A lone phenylalanine sits among the threonines, glutamines and charged residues of a mostly helical site on a DUF3077 domain-containing protein from Salinicola. That site was the target of a 125-residue nanobody, which a script altered one mutant at a time. Every structure and outcome here was computed rather than measured, so even the convincing effects remain predictions.

The target, possibly one domain of the full protein: MSQNITQPSIITLMRAADFEQISLVTTTRTFSICMNHNSAIAFGLEAAISRAVDAGECDGNTLQQMHAGAQLLAERLRQQARDMEELTGTLAALQSKARSHE

The starting nanobody: DVQLVESGGGSVQAGGSLRLSCAASGKTLSGYTAGWFRQAPGKEREGVAAGGDFGGDPYYADSVKGRFTVSLDNAENTVYLQMNSLKPEDTALYYCAARQSSFFISLSPEKYDYWGQGTQVTVSS

Predicted structure:
């Protein structure tokens, strides 16, 4: 049965995060940087593919570079998704602790 | 697996500086968060500083903020902790630790998978 739990304020979550020694500001800034880096890789890859499509051909060296870029992006996204799941679980646990002490 | 070896500990007078090193082997620290932890006698191990190779700001415990700086040298696969304006309360066994992470930074010791053996820092008044 789902309880309609009052969401703790951001200040309450920041206090609980300090107890768990997590900086939400630092973590979210780093996530944003990670997304910007992913975007740069994706734009570079799209541009290379677009040039190959326009030319109607793609040499093997260019194909290898595109494959490496796609591989790098995929590996980065997998790790970042795991990190986001862990962060989400950590915040859910902190939210539960903050509510139980109110 | 990553193996971590700390060095650079020693004795120093209050107000002095030390630089700790944590050499990693087995894997590159790219894709890892590296953290520094310390444990004084009779106290729990506490997080000091953590960061990674993803361009974001490191996270520091309030007690060391502005005095300590963590950095990573990818070419040497080594994490550094520059400790300035040292105080007697900074006396502790200092540990390097690592976990696979891209952006999630934590100073909670239970989040870290790999640990060094520690290096002693002693700050006398």
């Amino acid at each position: 049965m789902s309880q309609n739990i009052t969401q703790p304020s951001i200040i309450t979550l920041m206090r609980a995060a300090d107890f768990e020694q997590i900086s939400l500001v630092t973590t979210t800034r780093t996530f944003s940087i990670c997304m910007n880096h992913n975007s740069a890789i994706a734009f570079g890859l799209e541009a290379a593919i677009s040039r190959a499509v326009d030319a109607g051909e793609c040499d093997g060296n260019t194909l290898q570079q595109m494959h490496a870029g796609a591989q790098l992006l995929a590996e980065r996204l997998r790790q970042q998704a795991r990190d986001m799941e862990e962060l989400t679980g950590t915040l859910a646990a902190l939210q539960s602790k903050a509510r139980s002490h109110e | 697996d990553v193996q971590l070896v700390e060095s650079g500990g020693g004795s120093v007078q209050a107000g002095g500086s030390l630089r700790l090193s944590c050499a990693a082997s087995g894997k590159t620290l790219s894709g890892y968060t590296a953290g520094w932890f310390r444990q004084a006698p009779g106290k729990e191990r506490e997080g000091v500083a953590a960061g990674g190779d993803f361009g974001g700001d490191p996270y520091y415990a309030d007690s060391v903020k502005g005095r300590f700086t963590v950095s990573l040298d990818n070419a040497e696969n080594t994490v550094y902790l520059q400790m300035n304006s040292l105080k007697p309360e900074d006396t502790a066994l200092y540990y390097c630790a690592a976990r696979q992470s891209s952006f999630f930074i934590s100073l909670s010791p239970e989040k870290y998978d790999y640990w060094g053996q520690g290096t002693q820092v002693t700050v006398s008044s």

Residues are numbered sequentially along each chain, without an antibody numbering scheme. The target's Phe31 lies in a helical stretch that includes Thr26 to His37, and a second stretch includes Arg76 to Leu87. The nanobody reached both, along with the target's Gln21–Ser23 loop, mostly through CDR3 and partly through CDR2. Each mutant was compared with the parent sequence, meaning the best design up to that point.

Tyr59→Trp, in CDR2, left the nanobody about as likely to bind, by the model. The tyrosine had rested on the target's Ser23 and Thr26, and the larger indole extended to Gln21 and Ile22 as well. That extra coverage brought no evident gain, and the tyrosine stayed.

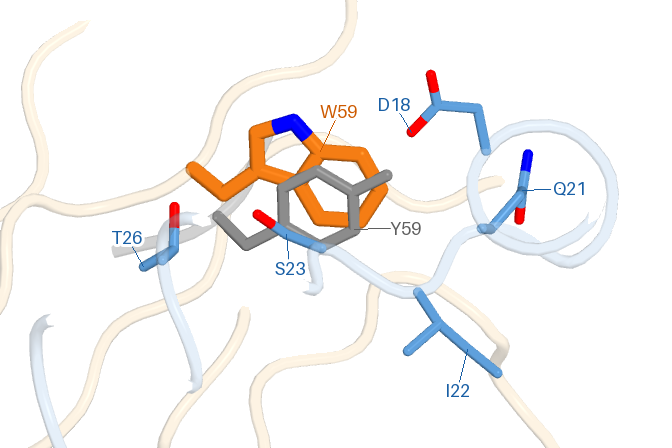
Tyr59→Trp beside the target's Gln21, Ile22, Ser23 and Thr26, with the old side chain in gray, the new one in orange and target residues in blue. The close-ups each come from a single predicted structure, whose polar contacts are dashed; a bond that most other predictions lack is treated as absent in the text.

Phe103→Tyr, in CDR3, made predicted binding far less likely. The phenylalanine had nestled between the helices against the target's Thr27, Thr30, Phe31, Cys34, Gln80, Asp83 and Met84, whereas the mutant could not be placed with confidence. Tyrosine adds only a hydroxyl, which suggests a snug pocket with little room or compensation for a buried polar group. The substitution was discarded.

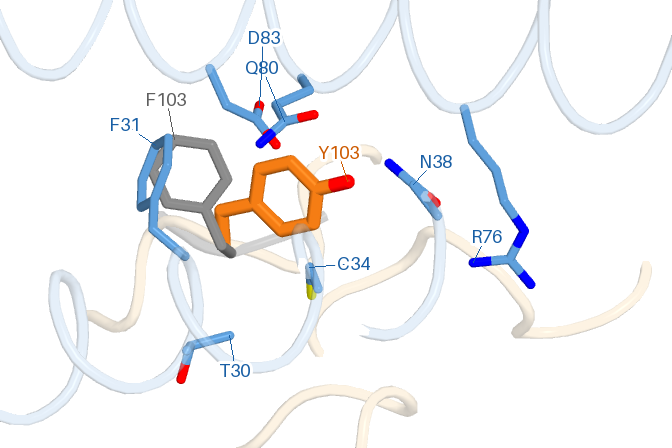
Phe103→Tyr among the target's Thr30, Phe31, Cys34, Gln80 and Asp83.

With Leu107→Asn, farther along CDR3, the model judged binding less likely. The leucine's backbone had hydrogen-bonded to that of the target's Gln21, but the mutant had no reliable docked structure. Asparagine could in principle make the same bond, so the contacts do not explain the loss. Leucine was retained.

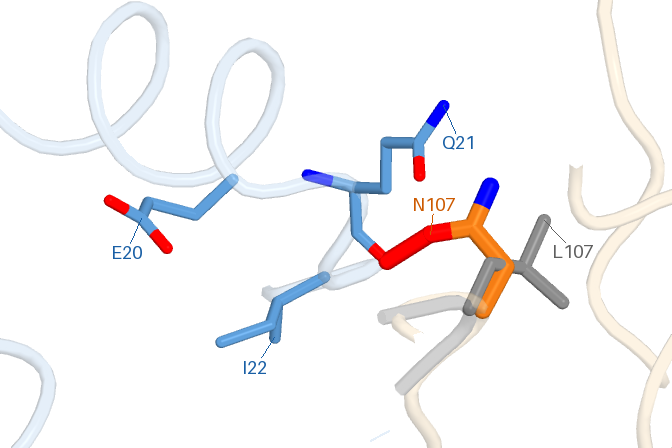
Leu107→Asn near the target's Glu20, Gln21 and Ile22.

Next door, Ser108→Gly made no real difference to the predicted chance of binding. The serine had hydrogen-bonded to the backbone of the target's Glu20, while glycine only grazed Gln21, and the nanobody's Glu110 came close to the like-charged Glu20. The serine's bond appeared dispensable, but the parent sequence was left as it was.

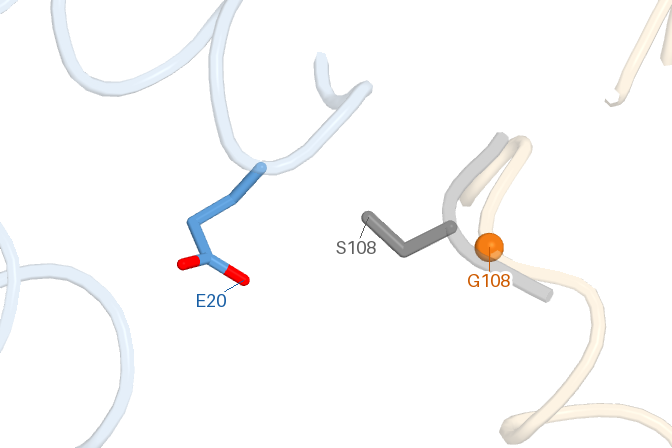
Ser108→Gly beside the target's Glu20.

Ser102→Leu, also in CDR3, was about as likely to bind as the parent sequence, by the model. Leucine preserved the serine's backbone hydrogen bond to the target's Asp83 and added packing against Arg76, Gln79 and Gln80. The nanobody's Asp53 also gained a hydrogen bond to the target's His37 and a salt bridge with Arg76, and its Gln100 backbone bonded to Gln79. These additions did not add up to an advantage, and the mutant was set aside.

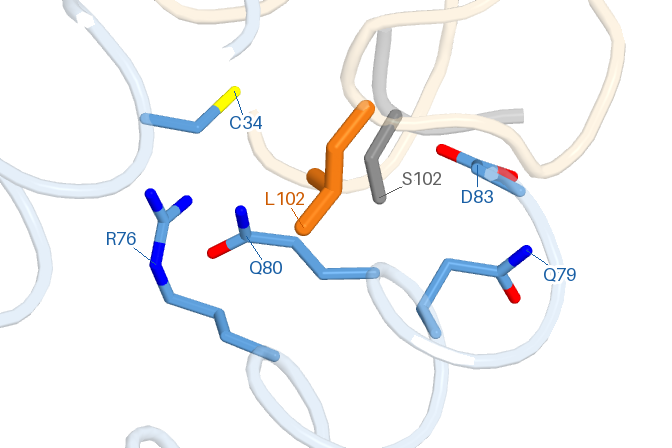
Ser102→Leu facing the target's Arg76, Gln79, Gln80 and Asp83.

Ser102→Tyr produced a nanobody that the model considered more likely to bind. The backbone bond to the target's Asp83 persisted, and the nanobody's Gln100 again bonded to Gln79. The ring lay against the target's Arg76, Gln79 and Gln80, as leucine had, but also reached Cys34 on the other helix. A broad, flat side chain spanning both helices may explain the difference. This mutant became the parent sequence.

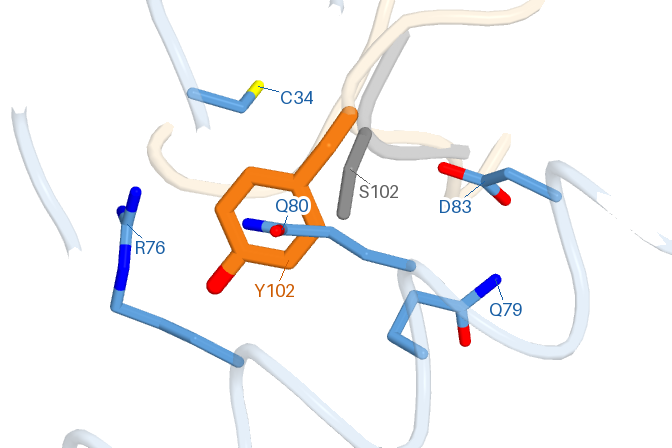
Ser102→Tyr with the target's Cys34, Arg76, Gln79, Gln80 and Asp83.

The triple mutant Tyr59→Glu/Phe103→Tyr/Ile105→Arg was far less likely to bind, by the model. In the parent sequence, Tyr59 covered the target's Gln21–Ser23 loop and Thr26, Phe103 filled its pocket, and Ile105 in CDR3 leaned on the target's Thr26 with a backbone bond to Thr27. No trustworthy complex emerged for the mutant. Putting charges at two packing positions could have been costly, but their effects could not be separated from that of Tyr103, and none of the three was kept.

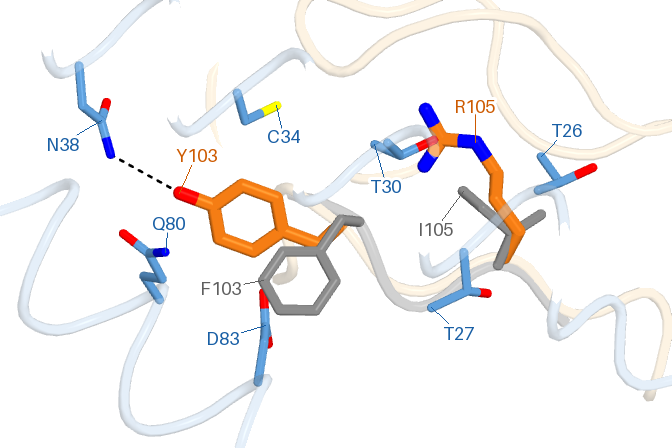
Phe103→Tyr and Ile105→Arg near the target's Thr26, Thr27, Thr30, Cys34, Gln80 and Asp83.

Phe103→Tyr alone, now alongside Tyr102, sharply lowered the modelled likelihood of binding. The phenylalanine had combined its pocket packing with backbone bonds to the target's Thr27 and Asp83, and the tyrosine version again could not be docked convincingly. This substitution was therefore enough to account for the triple mutant's result, leaving Glu59 and Arg105 unjudged. Phenylalanine stayed.

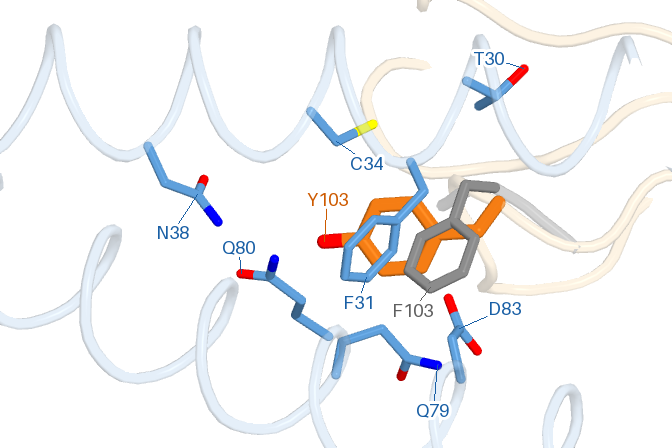
Phe103→Tyr surrounded by the target's Thr30, Phe31, Cys34, Gln79, Gln80 and Asp83.

For Gly56→Asp/Tyr102→Ile/Phe104→Trp, binding was predicted to be far less likely. Gly56 in CDR2 had just brushed the target's Ile33, Tyr102 had spanned the helices, and Phe104 in CDR3 had lain against the target's Ile22, Glu86, Leu87 and Thr90. The mutant's position on the target was uncertain. A new charge, a lost ring or added bulk could each have contributed, and the set was dropped.

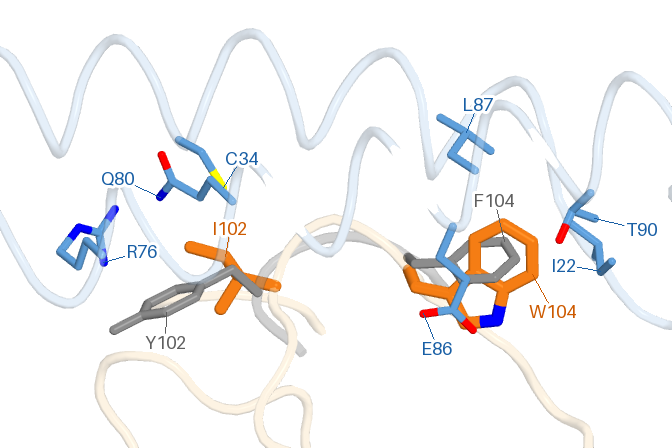
Phe104→Trp and Tyr102→Ile with the target's Ile22, Cys34, Arg76, Gln80, Glu86, Leu87 and Thr90.

Tyr102→Ala was less likely to bind, according to the model. Alanine held the backbone bond to the target's Asp83 and still touched Gln79 and Gln80, but fell short of Cys34 and Arg76. The nanobody's Phe103 lost its contact with Cys34 and its bond to Thr27, and Ser101 lost a bond to Asp83. New contacts from its Phe54 to the target's Thr30 and its Phe104 to Asp83 evidently did not compensate. The tyrosine, which seemed to help seat its neighbours, remained.

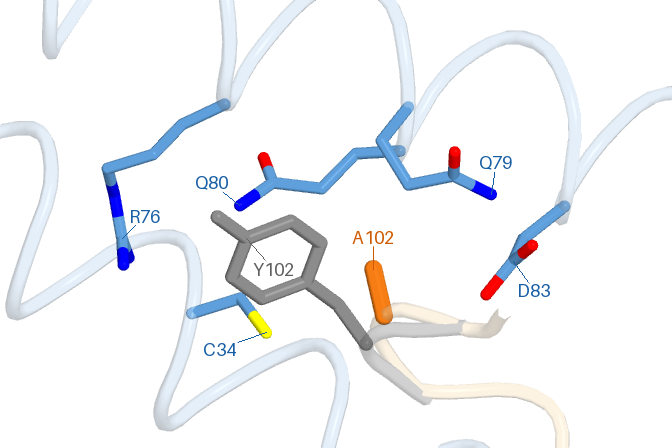
Tyr102→Ala opposite the target's Cys34, Arg76, Gln79, Gln80 and Asp83.

Phe104→Asn raised the predicted likelihood of binding. Asparagine gave up the ring's contacts with the target's Ile22, Leu87 and Thr90, stayed against Glu86, and hydrogen-bonded to the backbone of Asp83. Elsewhere, the nanobody's Gln100 and Ser101 lost their bonds to the target, and Phe103 stopped packing on Thr27. One reading is that a compact polar group suited this acidic stretch of helix better than a large hydrophobic ring did. Asn104 joined Tyr102 in the parent sequence.

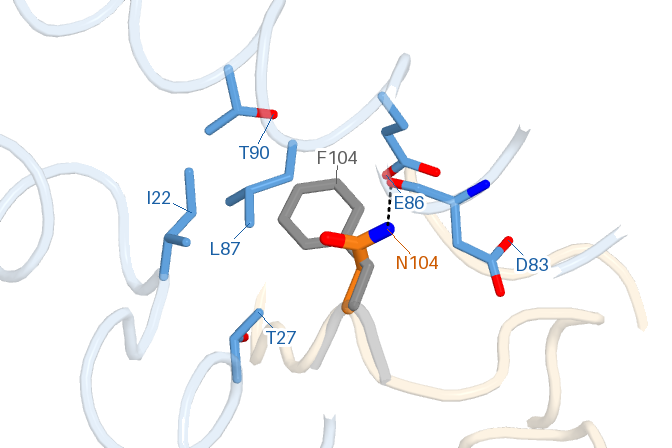
Phe104→Asn near the target's Ile22, Asp83, Glu86, Leu87 and Thr90.

Tyr59→Trp, tried on this new background, was more likely to bind, by the model. The tyrosine had been touching only the target's Ile22 and Ser23. Tryptophan added Gln21 and Thr26, and the nanobody's Ile105 settled against Thr27. The same substitution had earlier been neutral, so its value apparently depended on the CDR3 changes, perhaps because Phe104 no longer covered the target's Ile22. It was carried forward.

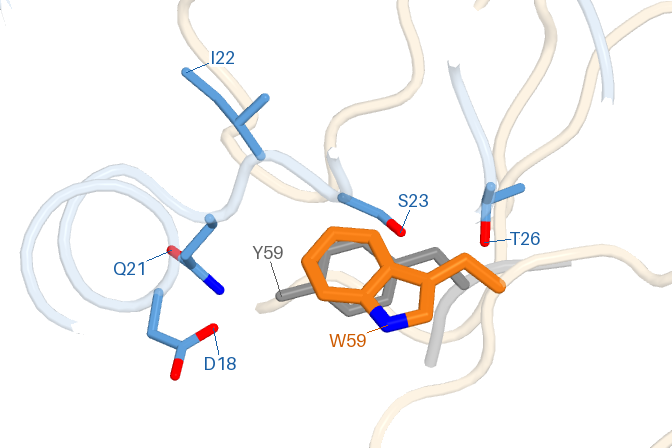
Tyr59→Trp against the target's Gln21, Ile22, Ser23 and Thr26.

The model saw essentially no change in the chance of binding with Thr28→Ser, in CDR1. Neither residue made lasting contact with the target, so removing a methyl group had little to affect. The threonine was kept.

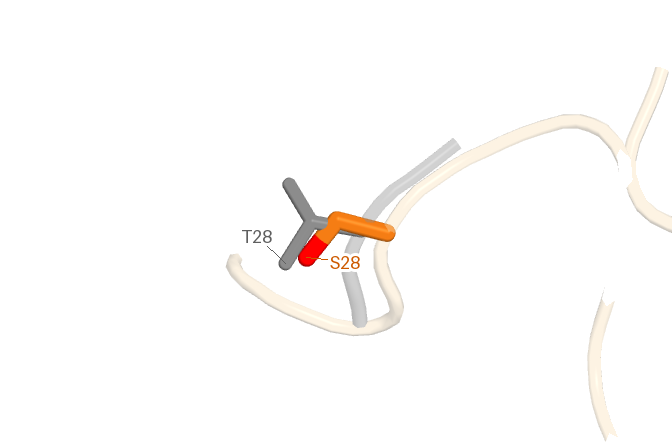
Thr28→Ser, with no target residue close enough to be drawn.

Ile105→Phe made binding far less likely in the model. Isoleucine had packed against the target's Thr26 and Thr27 while its backbone bonded to Ser23 and Thr27. Phenylalanine touched Thr26 and Thr30 but made neither bond, as though the ring had pushed the backbone out of position. The nanobody's Asp57 gained a salt bridge with the target's Arg29, and Phe103 regained packing on Thr27, but these were not enough for the mutant to be adopted.

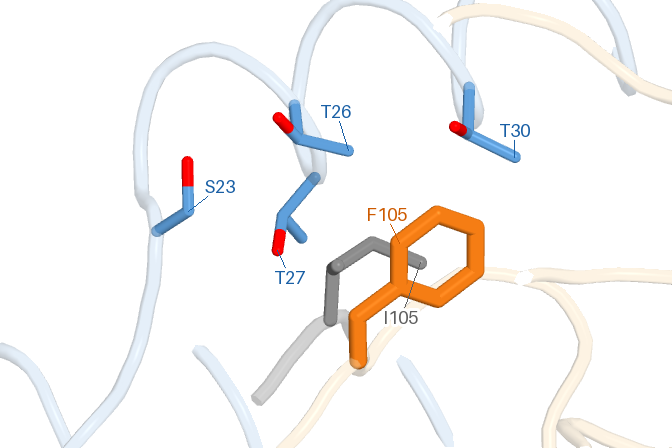
Ile105→Phe beside the target's Ser23, Thr26, Thr27 and Thr30.

Ile105→Thr, too, was predicted to be much less likely to bind. Threonine is branched like isoleucine but smaller and polar, and it only skimmed the target's Ser23 and Thr27, without either backbone bond. The nanobody's Trp59 came off the target's Thr26, while the same Asp57 and Phe103 contacts appeared. With both a larger and a smaller residue faring poorly, isoleucine's particular hydrophobic shape seemed to hold the backbone in place, and it stayed.

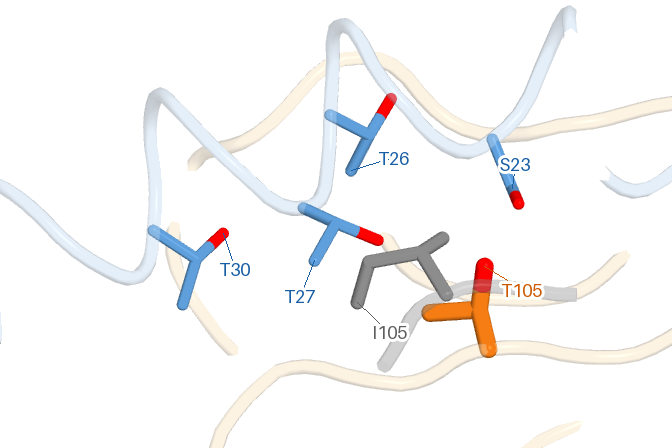
Ile105→Thr near the target's Ser23, Thr26, Thr27 and Thr30.

Phe103→Trp reduced the modelled chance of binding. The indole occupied the pocket, added packing on the target's Thr27 and Cys34, and hydrogen-bonded to the backbone of Asp83. However, the position's backbone bond to Thr27 disappeared, the nanobody's Ile105 lost its bond to Ser23, and both Ile105 and Trp59 left the target's Thr26. The larger ring probably fitted at its neighbours' expense, so the parent sequence kept phenylalanine.

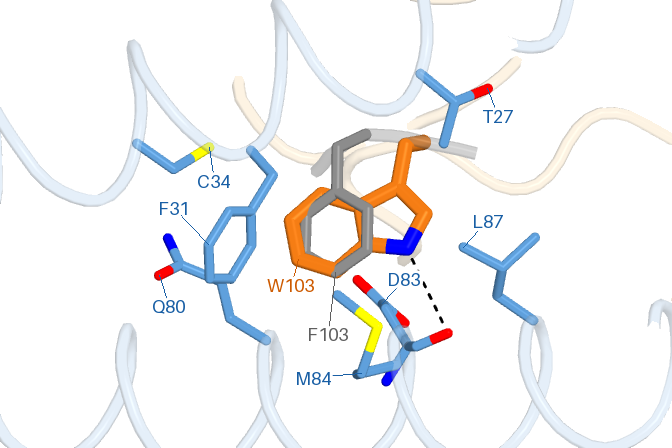
Phe103→Trp among the target's Thr27, Phe31, Cys34, Gln80, Asp83 and Met84.

By the model, Trp59→Asn was far less likely to bind. Broad packing over the target's Gln21, Ile22, Ser23 and Thr26 gave way to a hydrogen bond with the Gln21 backbone. The nanobody's Ile105 lost both backbone bonds and its Asn104 left the target's Glu86, despite some new CDR3 contacts with Asp83 and Thr27. An aromatic ring here may have braced CDR3 as well as covering the target's loop. Tryptophan was retained.

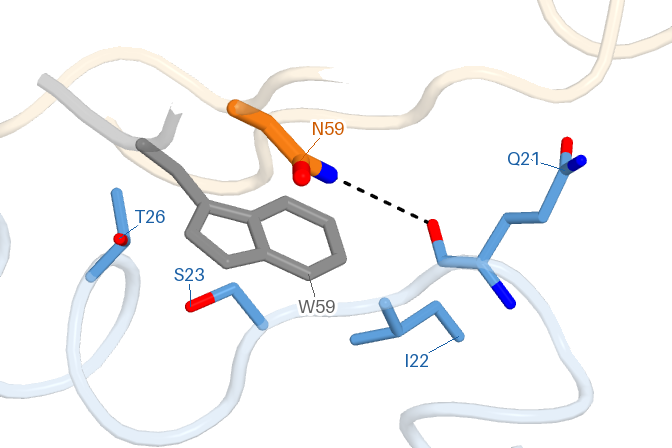
Trp59→Asn next to the target's Gln21, Ile22, Ser23 and Thr26.

Ala34→Val/Gly56→Val/Leu107→Tyr gave a mutant that was more likely to bind, by the model. The nanobody's position 34, in CDR1, had no stable target contact before or after. Val56 packed on the target's Arg29 and Ile33, where glycine had offered almost nothing. Tyr107 kept the backbone bond to the target's Gln21, packed on Gln21 and Ile22, and hydrogen-bonded to Asp18. The nanobody's Ser108 also engaged Gln21, while Trp59 withdrew to touch only Ser23. Either Val56 or Tyr107 could plausibly have helped, but no substitution was tested alone, and all three were kept.

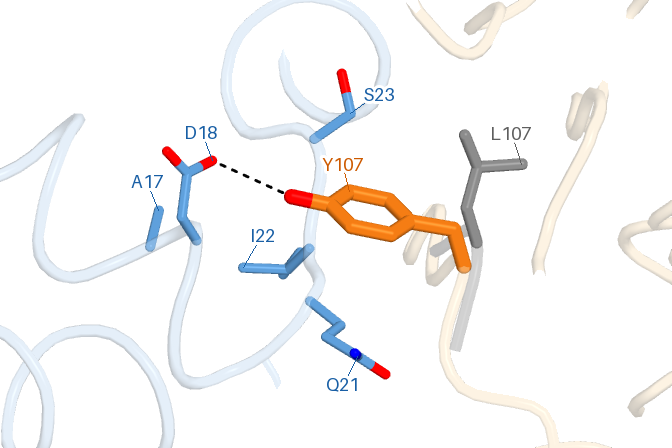
Leu107→Tyr with the target's Ala17, Asp18, Gln21, Ile22 and Ser23.

That mutant was the best design overall, with a confidently modelled interface and a far higher predicted likelihood of binding than the starting nanobody. It carried Ala34→Val/Gly56→Val/Tyr59→Trp/Ser102→Tyr/Phe104→Asn/Leu107→Tyr.

The final sequence: DVQLVESGGGSVQAGGSLRLSCAASGKTLSGYTVGWFRQAPGKEREGVAAGGDFGVDPWYADSVKGRFTVSLDNAENTVYLQMNSLKPEDTALYYCAARQSYFNISYSPEKYDYWGQGTQVTVSS

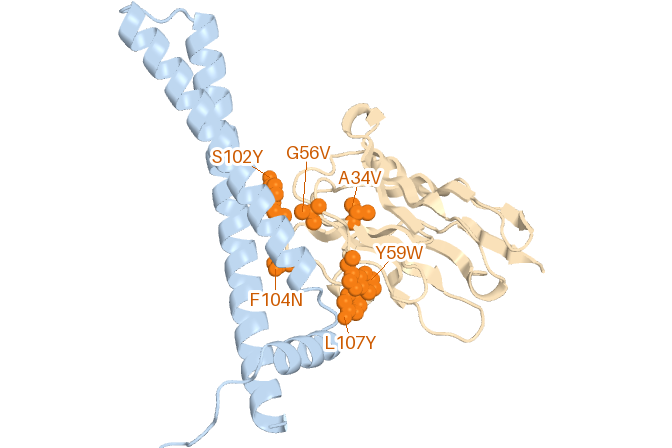
The whole final complex, with the target in pale blue, the nanobody in pale orange and side chains that differ from the start as orange spheres.

Against this target, the predictions favored an interface carried by CDR3 positions 102 to 105. They preferred phenylalanine at 103, in the pocket lined by the target's Thr30, Phe31, Cys34 and Met84, and isoleucine at 105, packed on Thr26 and Thr27 with its backbone bonds intact. Position 102 did best with a tyrosine reaching from the target's Cys34 to Arg76, Gln79 and Gln80, and position 104 with a small polar asparagine bonded to the Asp83 backbone.

Around that core, the predictions favored an aromatic at 59, with tryptophan ahead once CDR3 had changed. Valine at 56 and tyrosine at 107 had support only as part of a combination, and the salt bridge from the nanobody's Arg99 to the target's Glu86 was present at both start and finish but never tested. The changes to avoid, by the model, were a hydroxyl or larger ring at 103, phenylalanine or threonine at 105, alanine at 102, and asparagine at 59 or 107. Added contacts were no guarantee of a predicted gain, especially when they came at the cost of the backbone hydrogen bonds between CDR3 and the target's Ser23 and Thr27.